User: Here are a target, a calcium-binding protein from an unclassified Pseudomonas, and a 69-residue minibinder.

Target: MEGIGGGVDSVWTSLSSYTLGANVENLFFGGTGNFTAIGNTLNNVLVGGTGNDTFVFGASFGNDQIIGFTDGQDRLNVSVFNITAANFAGNVNIADAGADTVVSFGGADSIRLVGVADATTITATDFILVG

Starting binder: DPRFYFFYYKKKGKRYFFFFFENVSESFVRFLIDLIIKFLKKNKYNYTLIYKRDKKGTSYELDVIIEDN

Here is the predicted structure of the unmutated complex.
């Protein structure tokens, strides 16, 4: 039996890795330890909890929010953009947004790190890049 | 009129519980989600719960999947 489509959909999981289906907006990790969250093309809300979490973004990921991102523990996997440590500063925009930090890559898509008030804490070490 | 449907099956080490609700409040369904998640966590199940709401806000589905470790 197929689910009800077209509304607001959410997933709670204790699995250590979860890929959001194409019509799901929100993903909440309810287990312990490290979590890998793979978003989709919708505007997603992603919550990984307290572990060392990896948030994976595709080439067209929309305007996503991460709640509880911890510098030095969590990482943004943006390897799809083919950004290296050497060209990071020219390709990654990290902006102060009051209580939050907003990360973008030159287009309309963005990652809002909710509650990260000091944008300077976000550096290349918070990302999974290429090369 | 409120309606409730339930399906269960087991396949390849996973137990699937599907709950369908019509003409109930979303607050009632979210209360049930909270109870189900508390139960799953307390019993240390490896779980996924998928909550789906139709565009009109009158029908809801909960898919609860429990995995064997």
């Amino acid at each position: 039996m197929e689910g009800i489509g077209g509304g607001v959909d959410s997933v709670w999981t204790s699995l250590s890795s979860y890929t959001l289906g194409a019509n799901v907006e929100n993903l909440f990790f309810g287990g312990t330890g490290n979590f890998t969250a793979i978003g989709n093309t919708l505007n997603n809300v992603l919550v990984g909890g307290t572990g060392n979490d990896t948030f994976v973004f595709g080439a067209s990921f929309g305007n996503d929010q991460i709640i509880g991102f911890t510098d030095g523990q969590d990482r943004l996997n943006v390897s799809v953009f083919n950004i290296t440590a050497a060209n990071f500063a020219g390709n990654v925009n990290i902006a102060d947004a009051g209580a939050d930090t907003v990360v973008s890559f030159g287009g309309a898509d963005s990652i809002r790190l909710v509650g990260v008030a000091d944008a300077t804490t976000i550096t290349a070490t918070d990302f999974i890049l290429v090369g | 009129d409120p309606r409730f449907y339930f399906f269960y099956y087991k396949k390849k080490g996973k137990r699937y519980f599907f709950f369908f609700f019509e003409n109930v409040s979303e607050s009632f369904v979210r209360f049930l989600i909270d109870l189900i998640i508390k139960f799953l966590k307390k019993n240390k199940y490896n779980y996924t719960l998928i909550y789906k709401r139709d565009k009109k806000g009158t029908s809801y589905e909960l898919d609860v999947i429990i995995e064997d470790n």

Where do they meet?

Advisor: The binder's third strand pairs with the target strand and loop running from Ser10 to Ser14. The binder's helix covers target Trp12, and the loop after its third strand lies beside the target's glycine-rich N-terminal segment. All structures and binding outcomes here are computed, not measured.

User: Is p.Glu67Phe predicted to strengthen or weaken the complex?

Advisor: It strengthens the modelled complex and becomes the working design. Glu67, on the binder's fourth strand, only grazes target Leu15, whereas phenylalanine packs against it. An aromatic ring probably suits that hydrocarbon side chain better than a carboxylate does.

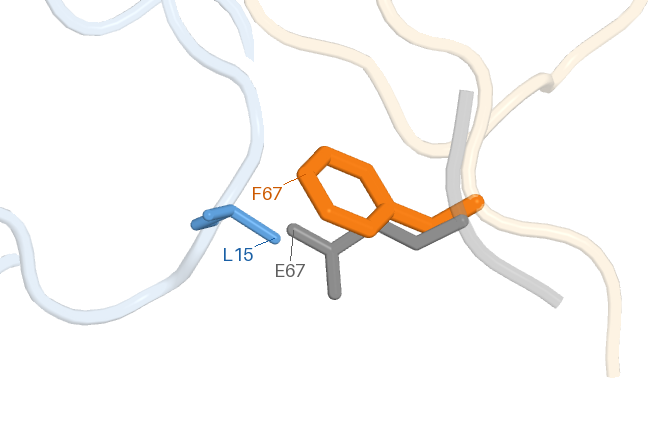
The p.Glu67Phe mutation beside target Leu15, with the old side chain gray, the new one orange and target residues blue. Dashes in these pictures mark polar contacts in a single prediction; the text counts only contacts that most of the models share.

User: What does p.Ile37Gln/p.Lys52Asn do to predicted affinity?

Advisor: It lowers it. Gln37 in the helix still meets target Trp12, while third-strand Asn52 sits closer against target Asp9 than lysine does. Contact persists, so the cost may be chemical: a polar group against the indole, or a lost positive charge near the aspartate.

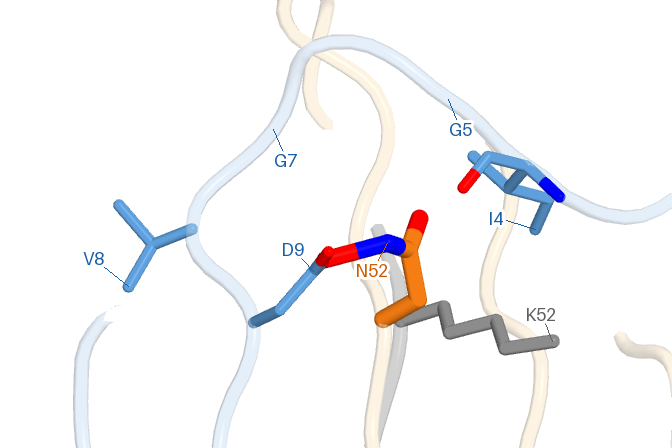
The p.Lys52Asn mutation with target Ile4, Val8 and Asp9.

User: Does p.Leu49Thr favour or disfavour binding in the model?

Advisor: It strongly disfavours predicted binding, leaving no reliable placement for the binder. Leu49, in the third strand, both pairs backbones with target Trp12 and packs against it. Threonine's short, partly polar side chain probably covers the indole poorly.

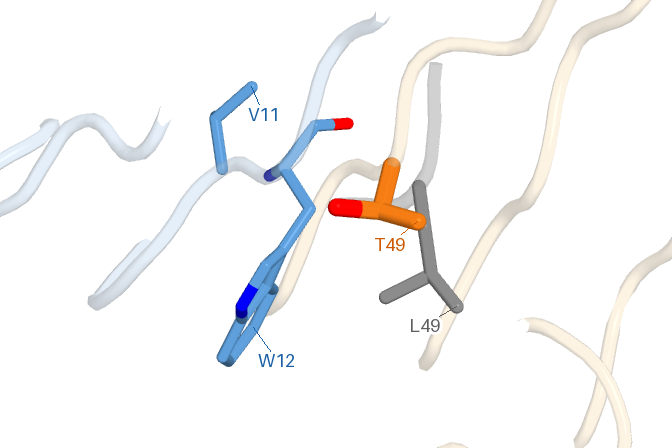
The p.Leu49Thr mutation, overlaid on the earlier pose, with target Val11 and Trp12.

User: Is p.Ile33Arg/p.Lys52Leu predicted to be the better binder?

Advisor: No, it is predicted to be far worse, with an uncertain binding position. Arginine puts a charge where helix residue Ile33 meets target Trp12, and leucine removes one near target Asp9. Either could be responsible.

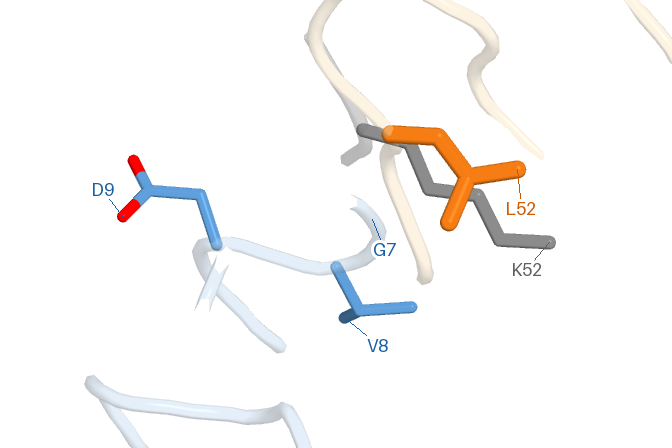
The p.Lys52Leu mutation, overlaid on the earlier pose, with target Gly7, Val8 and Asp9.

User: Does p.Ile33Val/p.Tyr47Trp/p.Leu49Asn/p.Ile50Glu strengthen or weaken the modelled complex?

Advisor: It weakens the modelled complex greatly. Val33 and Asn49 both stop packing against target Trp12. In the third strand, Trp47 keeps most of tyrosine's contacts but loses its hydrogen bond to the target Gly30 backbone, and Glu50 brings a like charge near target Asp9. The damage may be shared.

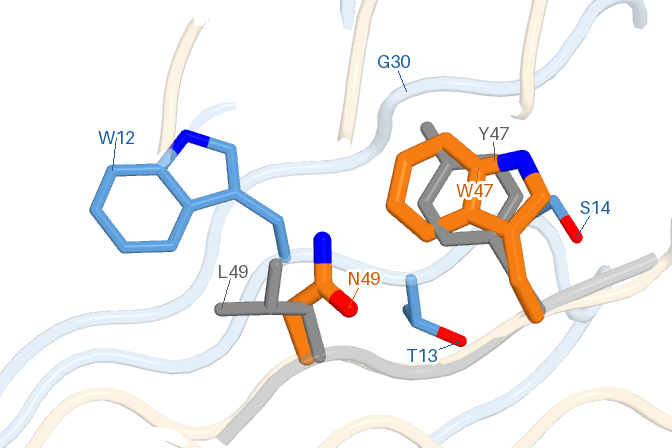
The p.Tyr47Trp and p.Leu49Asn mutations with target Trp12, Thr13, Ser14 and Gly30.

User: How does p.Tyr45Trp affect expected affinity?

Advisor: Expected affinity falls sharply. Tyr45, in the loop after the helix, just brushes target Ser14. Tryptophan makes no lasting contact and the binder shifts position. Losing so light a contact does not explain so large a drop.

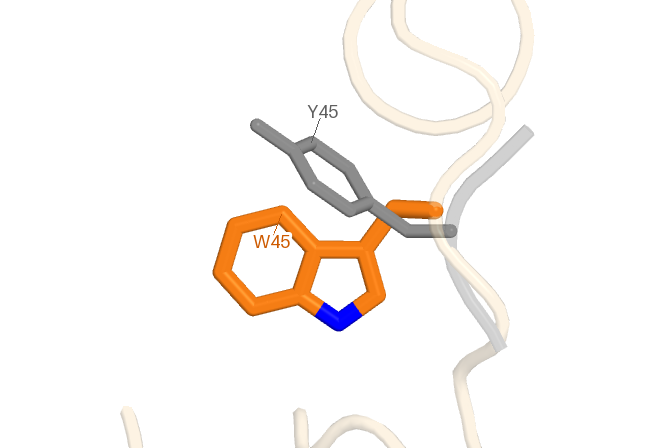
The p.Tyr45Trp mutation, with the old binder overlaid on the new pose and no target residue close enough to draw.

User: Is p.Ile50Tyr predicted to favour or disfavour binding?

Advisor: It heavily disfavours predicted binding, and no dependable arrangement emerges. Ile50 rests against target Val11 within the strand pairing. A long phenolic side chain may fit there less well than a compact aliphatic one.

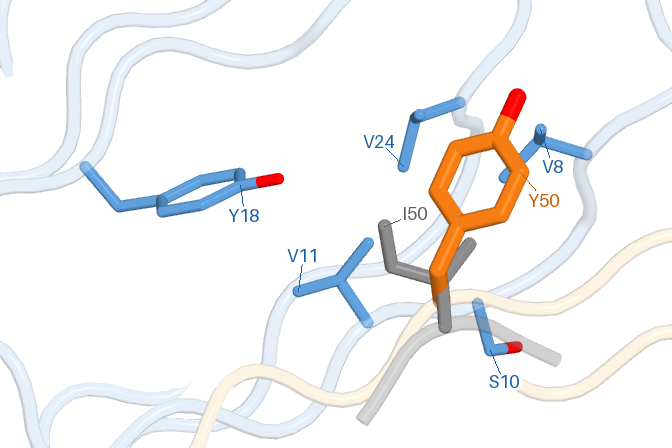
The p.Ile50Tyr mutation, overlaid on the earlier pose, with target Val8, Ser10, Val11 and Tyr18.

User: Would p.Ser25Pro/p.Thr48Ile be predicted to bind better?

Advisor: No, it is predicted to be comparable, so the working design stays. Loop position 25 has no stable target contact either way. Third-strand Ile48 gives up threonine's hydrogen bond to target Thr13, keeps target Tyr18 and reaches target Leu15. Hydrophobic contact may offset the lost bond.

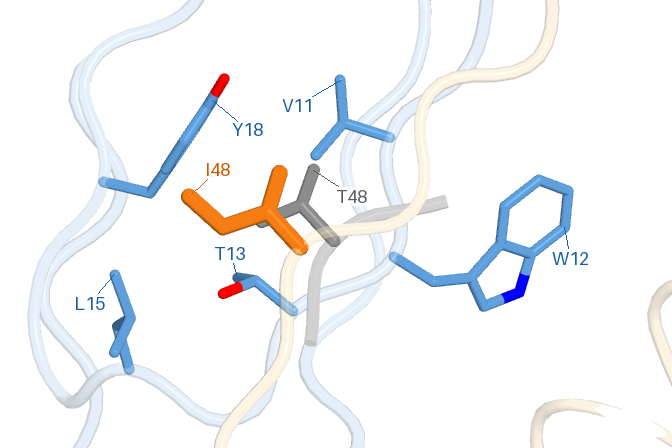
The p.Thr48Ile mutation with target Thr13, Leu15 and Tyr18.

User: Does p.Ser27Arg strengthen or weaken the computed complex?

Advisor: It does neither in the prediction. Neither residue at this helix position holds on to the target. Binder Arg53 picks up contact with target Val8, without evident benefit.

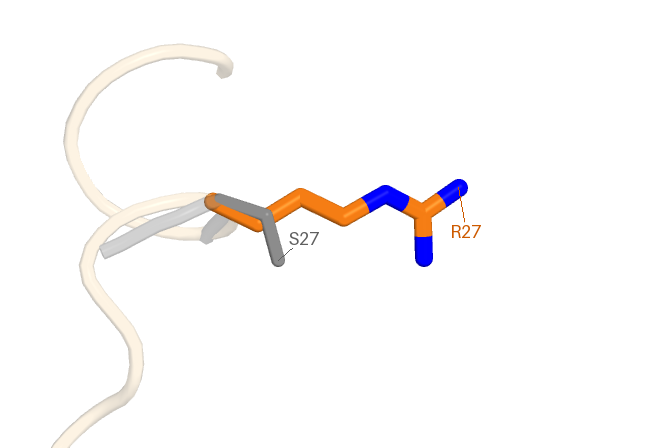
The p.Ser27Arg mutation, with no target residue close enough to draw.

User: What does p.Ile37Asp/p.Lys41Arg/p.Asn46Gln/p.Phe67Met do to predicted affinity?

Advisor: It lowers it greatly. Asp37 leaves target Trp12, as does the unchanged Tyr47, and Met67 only skims target Leu15. Loop residue Gln46 swaps a hydrogen bond to target Ser14 for contact with that leucine, while helix residue Arg41 still meets target Gly30. Lost hydrophobic cover is a plausible cause.

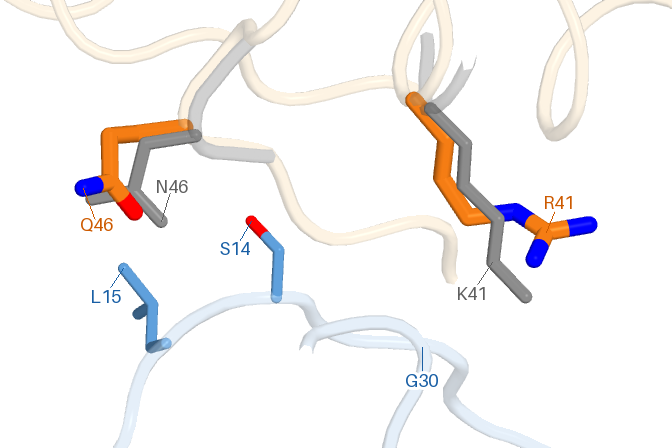
The p.Asn46Gln and p.Lys41Arg mutations with target Ser14, Leu15 and Gly30.

User: Does the model suggest that p.Tyr47Ala/p.Leu49Tyr/p.Lys55Arg/p.Phe67Met favours or disfavours binding?

Advisor: It strongly disfavours predicted binding, with no trustworthy docking. Alanine removes a ring lying along target Trp12, Thr13 and Ser14, while Tyr49 adds bulk beside the indole. The loop contact with target Gly6 and the ring against target Leu15 are also altered, so no single cause can be isolated.

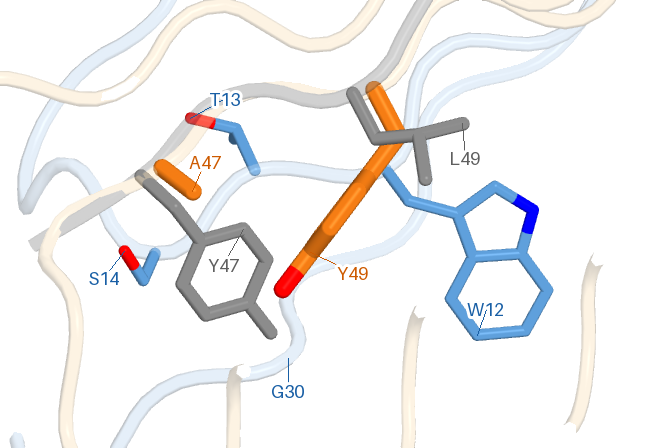
The p.Tyr47Ala and p.Leu49Tyr mutations with target Trp12, Thr13, Ser14 and Gly30.

User: Is p.Asn46Asp/p.Tyr51Leu predicted to be the better binder?

Advisor: Yes, it is predicted better and becomes the working design. Asp46 keeps the hydrogen bond to target Ser14 and adds contact with target Leu15. Third-strand Leu51 retains backbone pairing with target Ser10, but its side chain now packs on target Trp12, plausibly extending the hydrophobic cover. Binder Lys41 and Arg53 also gain hydrogen bonds to the backbones of target Gly30 and Gly7, respectively. Neither mutation can take sole credit.

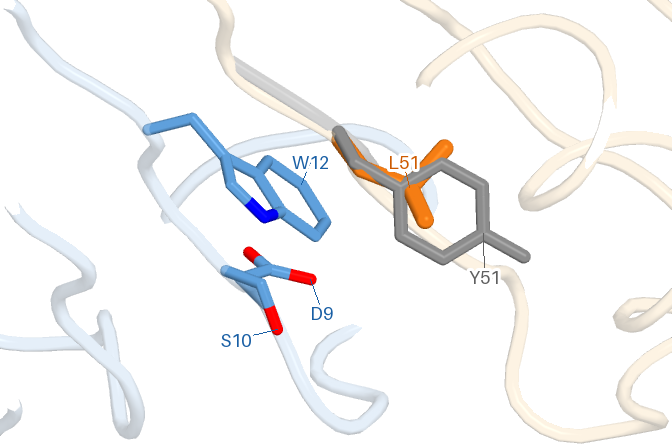
The p.Tyr51Leu mutation with target Asp9, Ser10 and Trp12.

User: Is p.Lys41Leu expected to strengthen or weaken the complex?

Advisor: Neither, according to the prediction. Leucine cannot make lysine's hydrogen bond to the target Gly30 backbone and only lightly touches that loop. The bond therefore seems dispensable, though Lys41 stays.

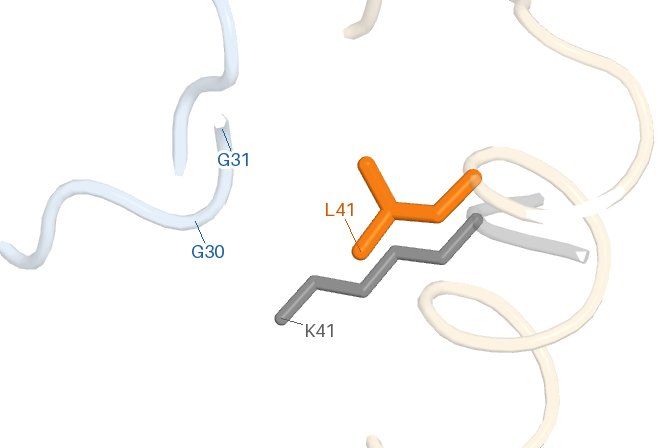
The p.Lys41Leu mutation with target Gly30 and Gly31.

User: What does p.Leu49Val do to modelled affinity?

Advisor: Nothing meaningful; modelled affinity holds steady and Leu49 stays. Valine keeps both the pairing and the packing with target Trp12, although binder Lys41 and Asp46 lose hydrogen bonds. Valine resembles threonine in shape, which suggests that polarity is threonine's problem, though the two sit in different working designs.

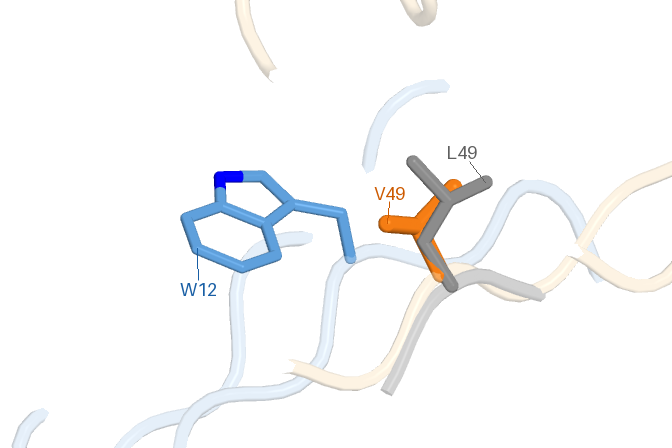
The p.Leu49Val mutation with target Trp12.

User: Does p.Ile33Tyr/p.Lys41Tyr/p.Lys52Glu/p.Lys55Phe favour or disfavour predicted binding?

Advisor: It disfavours predicted binding. Tyr33 still meets target Trp12, but Tyr41 loses the bond to target Gly30, and Phe55 loses a faint touch on target Gly5. Glu52 sets a negative charge beside target Asp9, so repulsion may contribute.

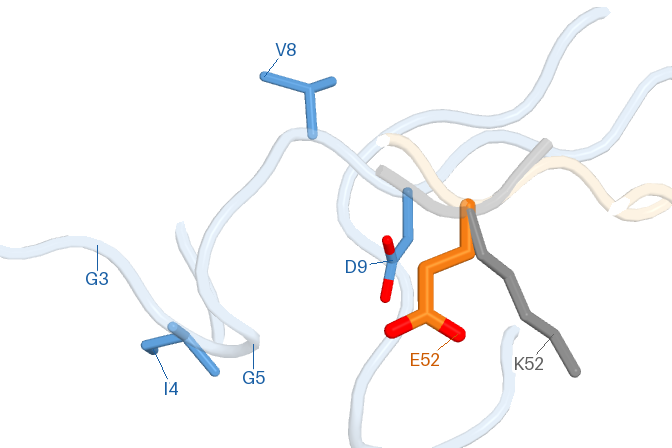
The p.Lys52Glu mutation with target Ile4, Val8 and Asp9.

User: Is p.Thr48Asn/p.Lys52Arg predicted to bind better?

Advisor: No, it is predicted worse. Asn48 still hydrogen-bonds to target Thr13 but no longer packs against it, and Arg52 stays on target Asp9. Binder Lys41 and Tyr47 both lose their bonds to target Gly30. Positive charge at position 52 apparently does not guarantee a good fit.

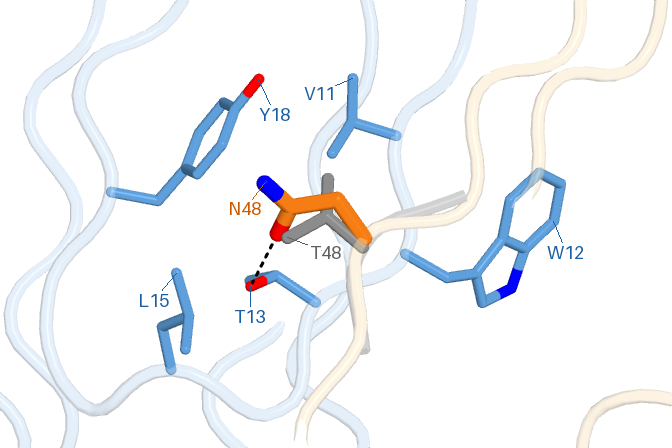
The p.Thr48Asn mutation with target Thr13, Leu15 and Tyr18.

User: Does p.Arg30Phe/p.Lys41Tyr/p.Asp46Gln/p.Thr48Asn strengthen or weaken the modelled complex?

Advisor: It does neither in the model, so the working design stays. Phe30 in the helix meets target Trp12, as arginine does, and Tyr41 moves to target Thr32. Gln46 and Asn48 keep their hydrogen bonds to target Ser14 and Thr13 but shed packing. Aromatic contact with the indole might compensate.

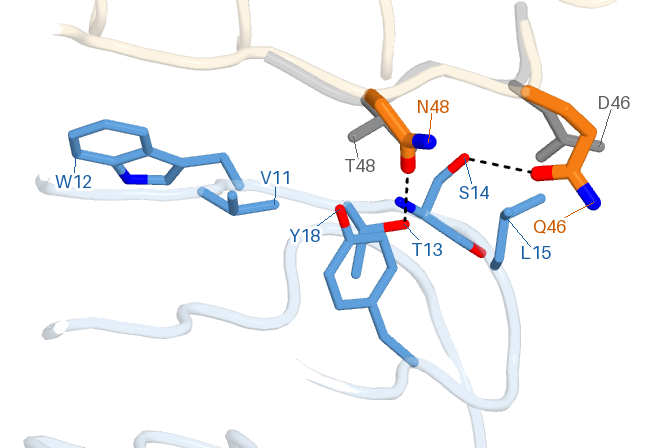
The p.Thr48Asn and p.Asp46Gln mutations with target Thr13, Ser14, Leu15 and Tyr18.

User: How does p.Leu51Phe/p.Phe67Ile change predicted affinity?

Advisor: It lowers it. Phe51 packs against target Ser10 and Trp12, and Ile67 still meets target Leu15, but binder Lys41 and Asp46 lose hydrogen bonds. Those same bonds disappear harmlessly with p.Leu49Val, so the contacts leave this decline largely unexplained.

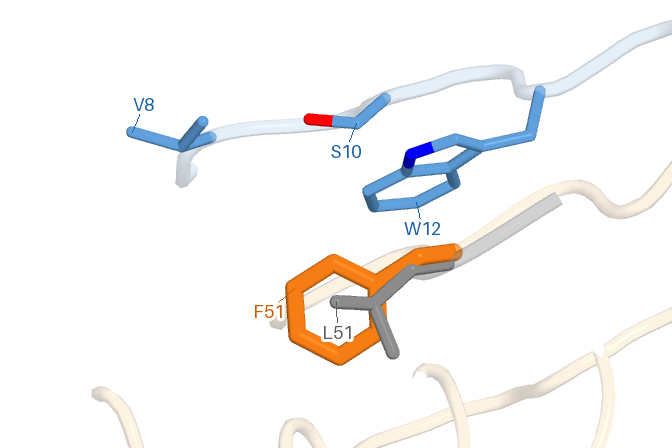
The p.Leu51Phe mutation with target Val8, Ser10 and Trp12.

User: Does p.Lys10Gln/p.Ser25Pro/p.Arg53Gln/p.Ser59Lys favour or disfavour binding in the model?

Advisor: It favours predicted binding and becomes the working design. Gln53, in the third strand, gives up arginine's packing on target Val8 but extends backbone hydrogen bonding from target Gly7 to Gly5 and Gly6. Fourth-strand Lys59 packs against target Ile4, which serine only brushes. Binder positions 10 and 25 make no sustained target contact. A firmer hold on the glycine-rich segment may explain the gain, though no mutation is isolated.

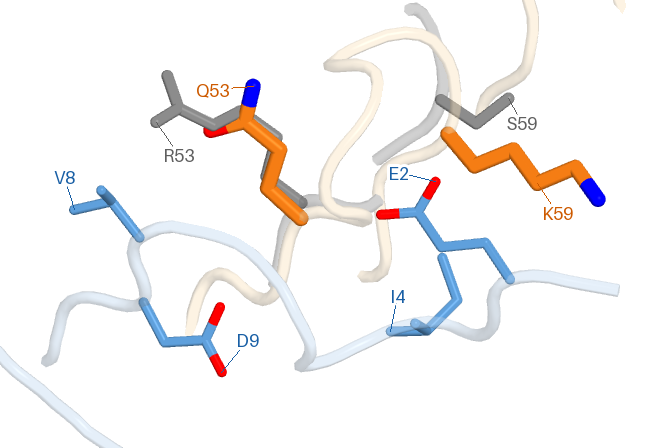
The p.Arg53Gln and p.Ser59Lys mutations with target Glu2, Ile4, Val8 and Asp9.

User: Which design is best overall?

Advisor: That variant, which also carries p.Glu67Phe and p.Asn46Asp/p.Tyr51Leu. It is predicted to bind far better than the starting design, with a confidently modelled interface.

Final binder: DPRFYFFYYQKKGKRYFFFFFENVPESFVRFLIDLIIKFLKKNKYDYTLILKQDKKGTKYELDVIIFDN

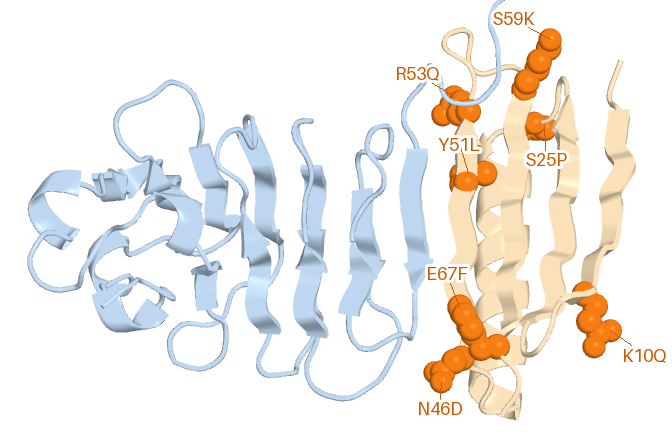
The whole final complex, with the target pale blue, the binder pale orange and side chains that differ from the start as orange spheres.

User: What does this target want from a binder?

Advisor: The predictions favour a strand, binder residues 47 to 53, paired with the target backbone, plus hydrophobic cover for target Trp12. That cover comes mainly from Ile33, Ile37, Tyr47, Leu51 and a leucine or valine at 49. They also favour compact Ile50 against target Val11 and Phe67 against target Leu15.

At the edges, the best modelled design has Asp46 bonding to target Ser14, Lys52 beside target Asp9, and Gln53 and Lys59 along the N-terminal segment, though none is tested alone. Binder positions 25, 27, 41 and 48 appear to tolerate some change.

The predictions argue against threonine at 49, tyrosine at 50 and tryptophan at 45. Less certainly, since the evidence comes from combined mutations, they disfavour polar or charged replacements for Ile33 and Ile37, removing the Tyr47 ring, and acidic side chains near target Asp9.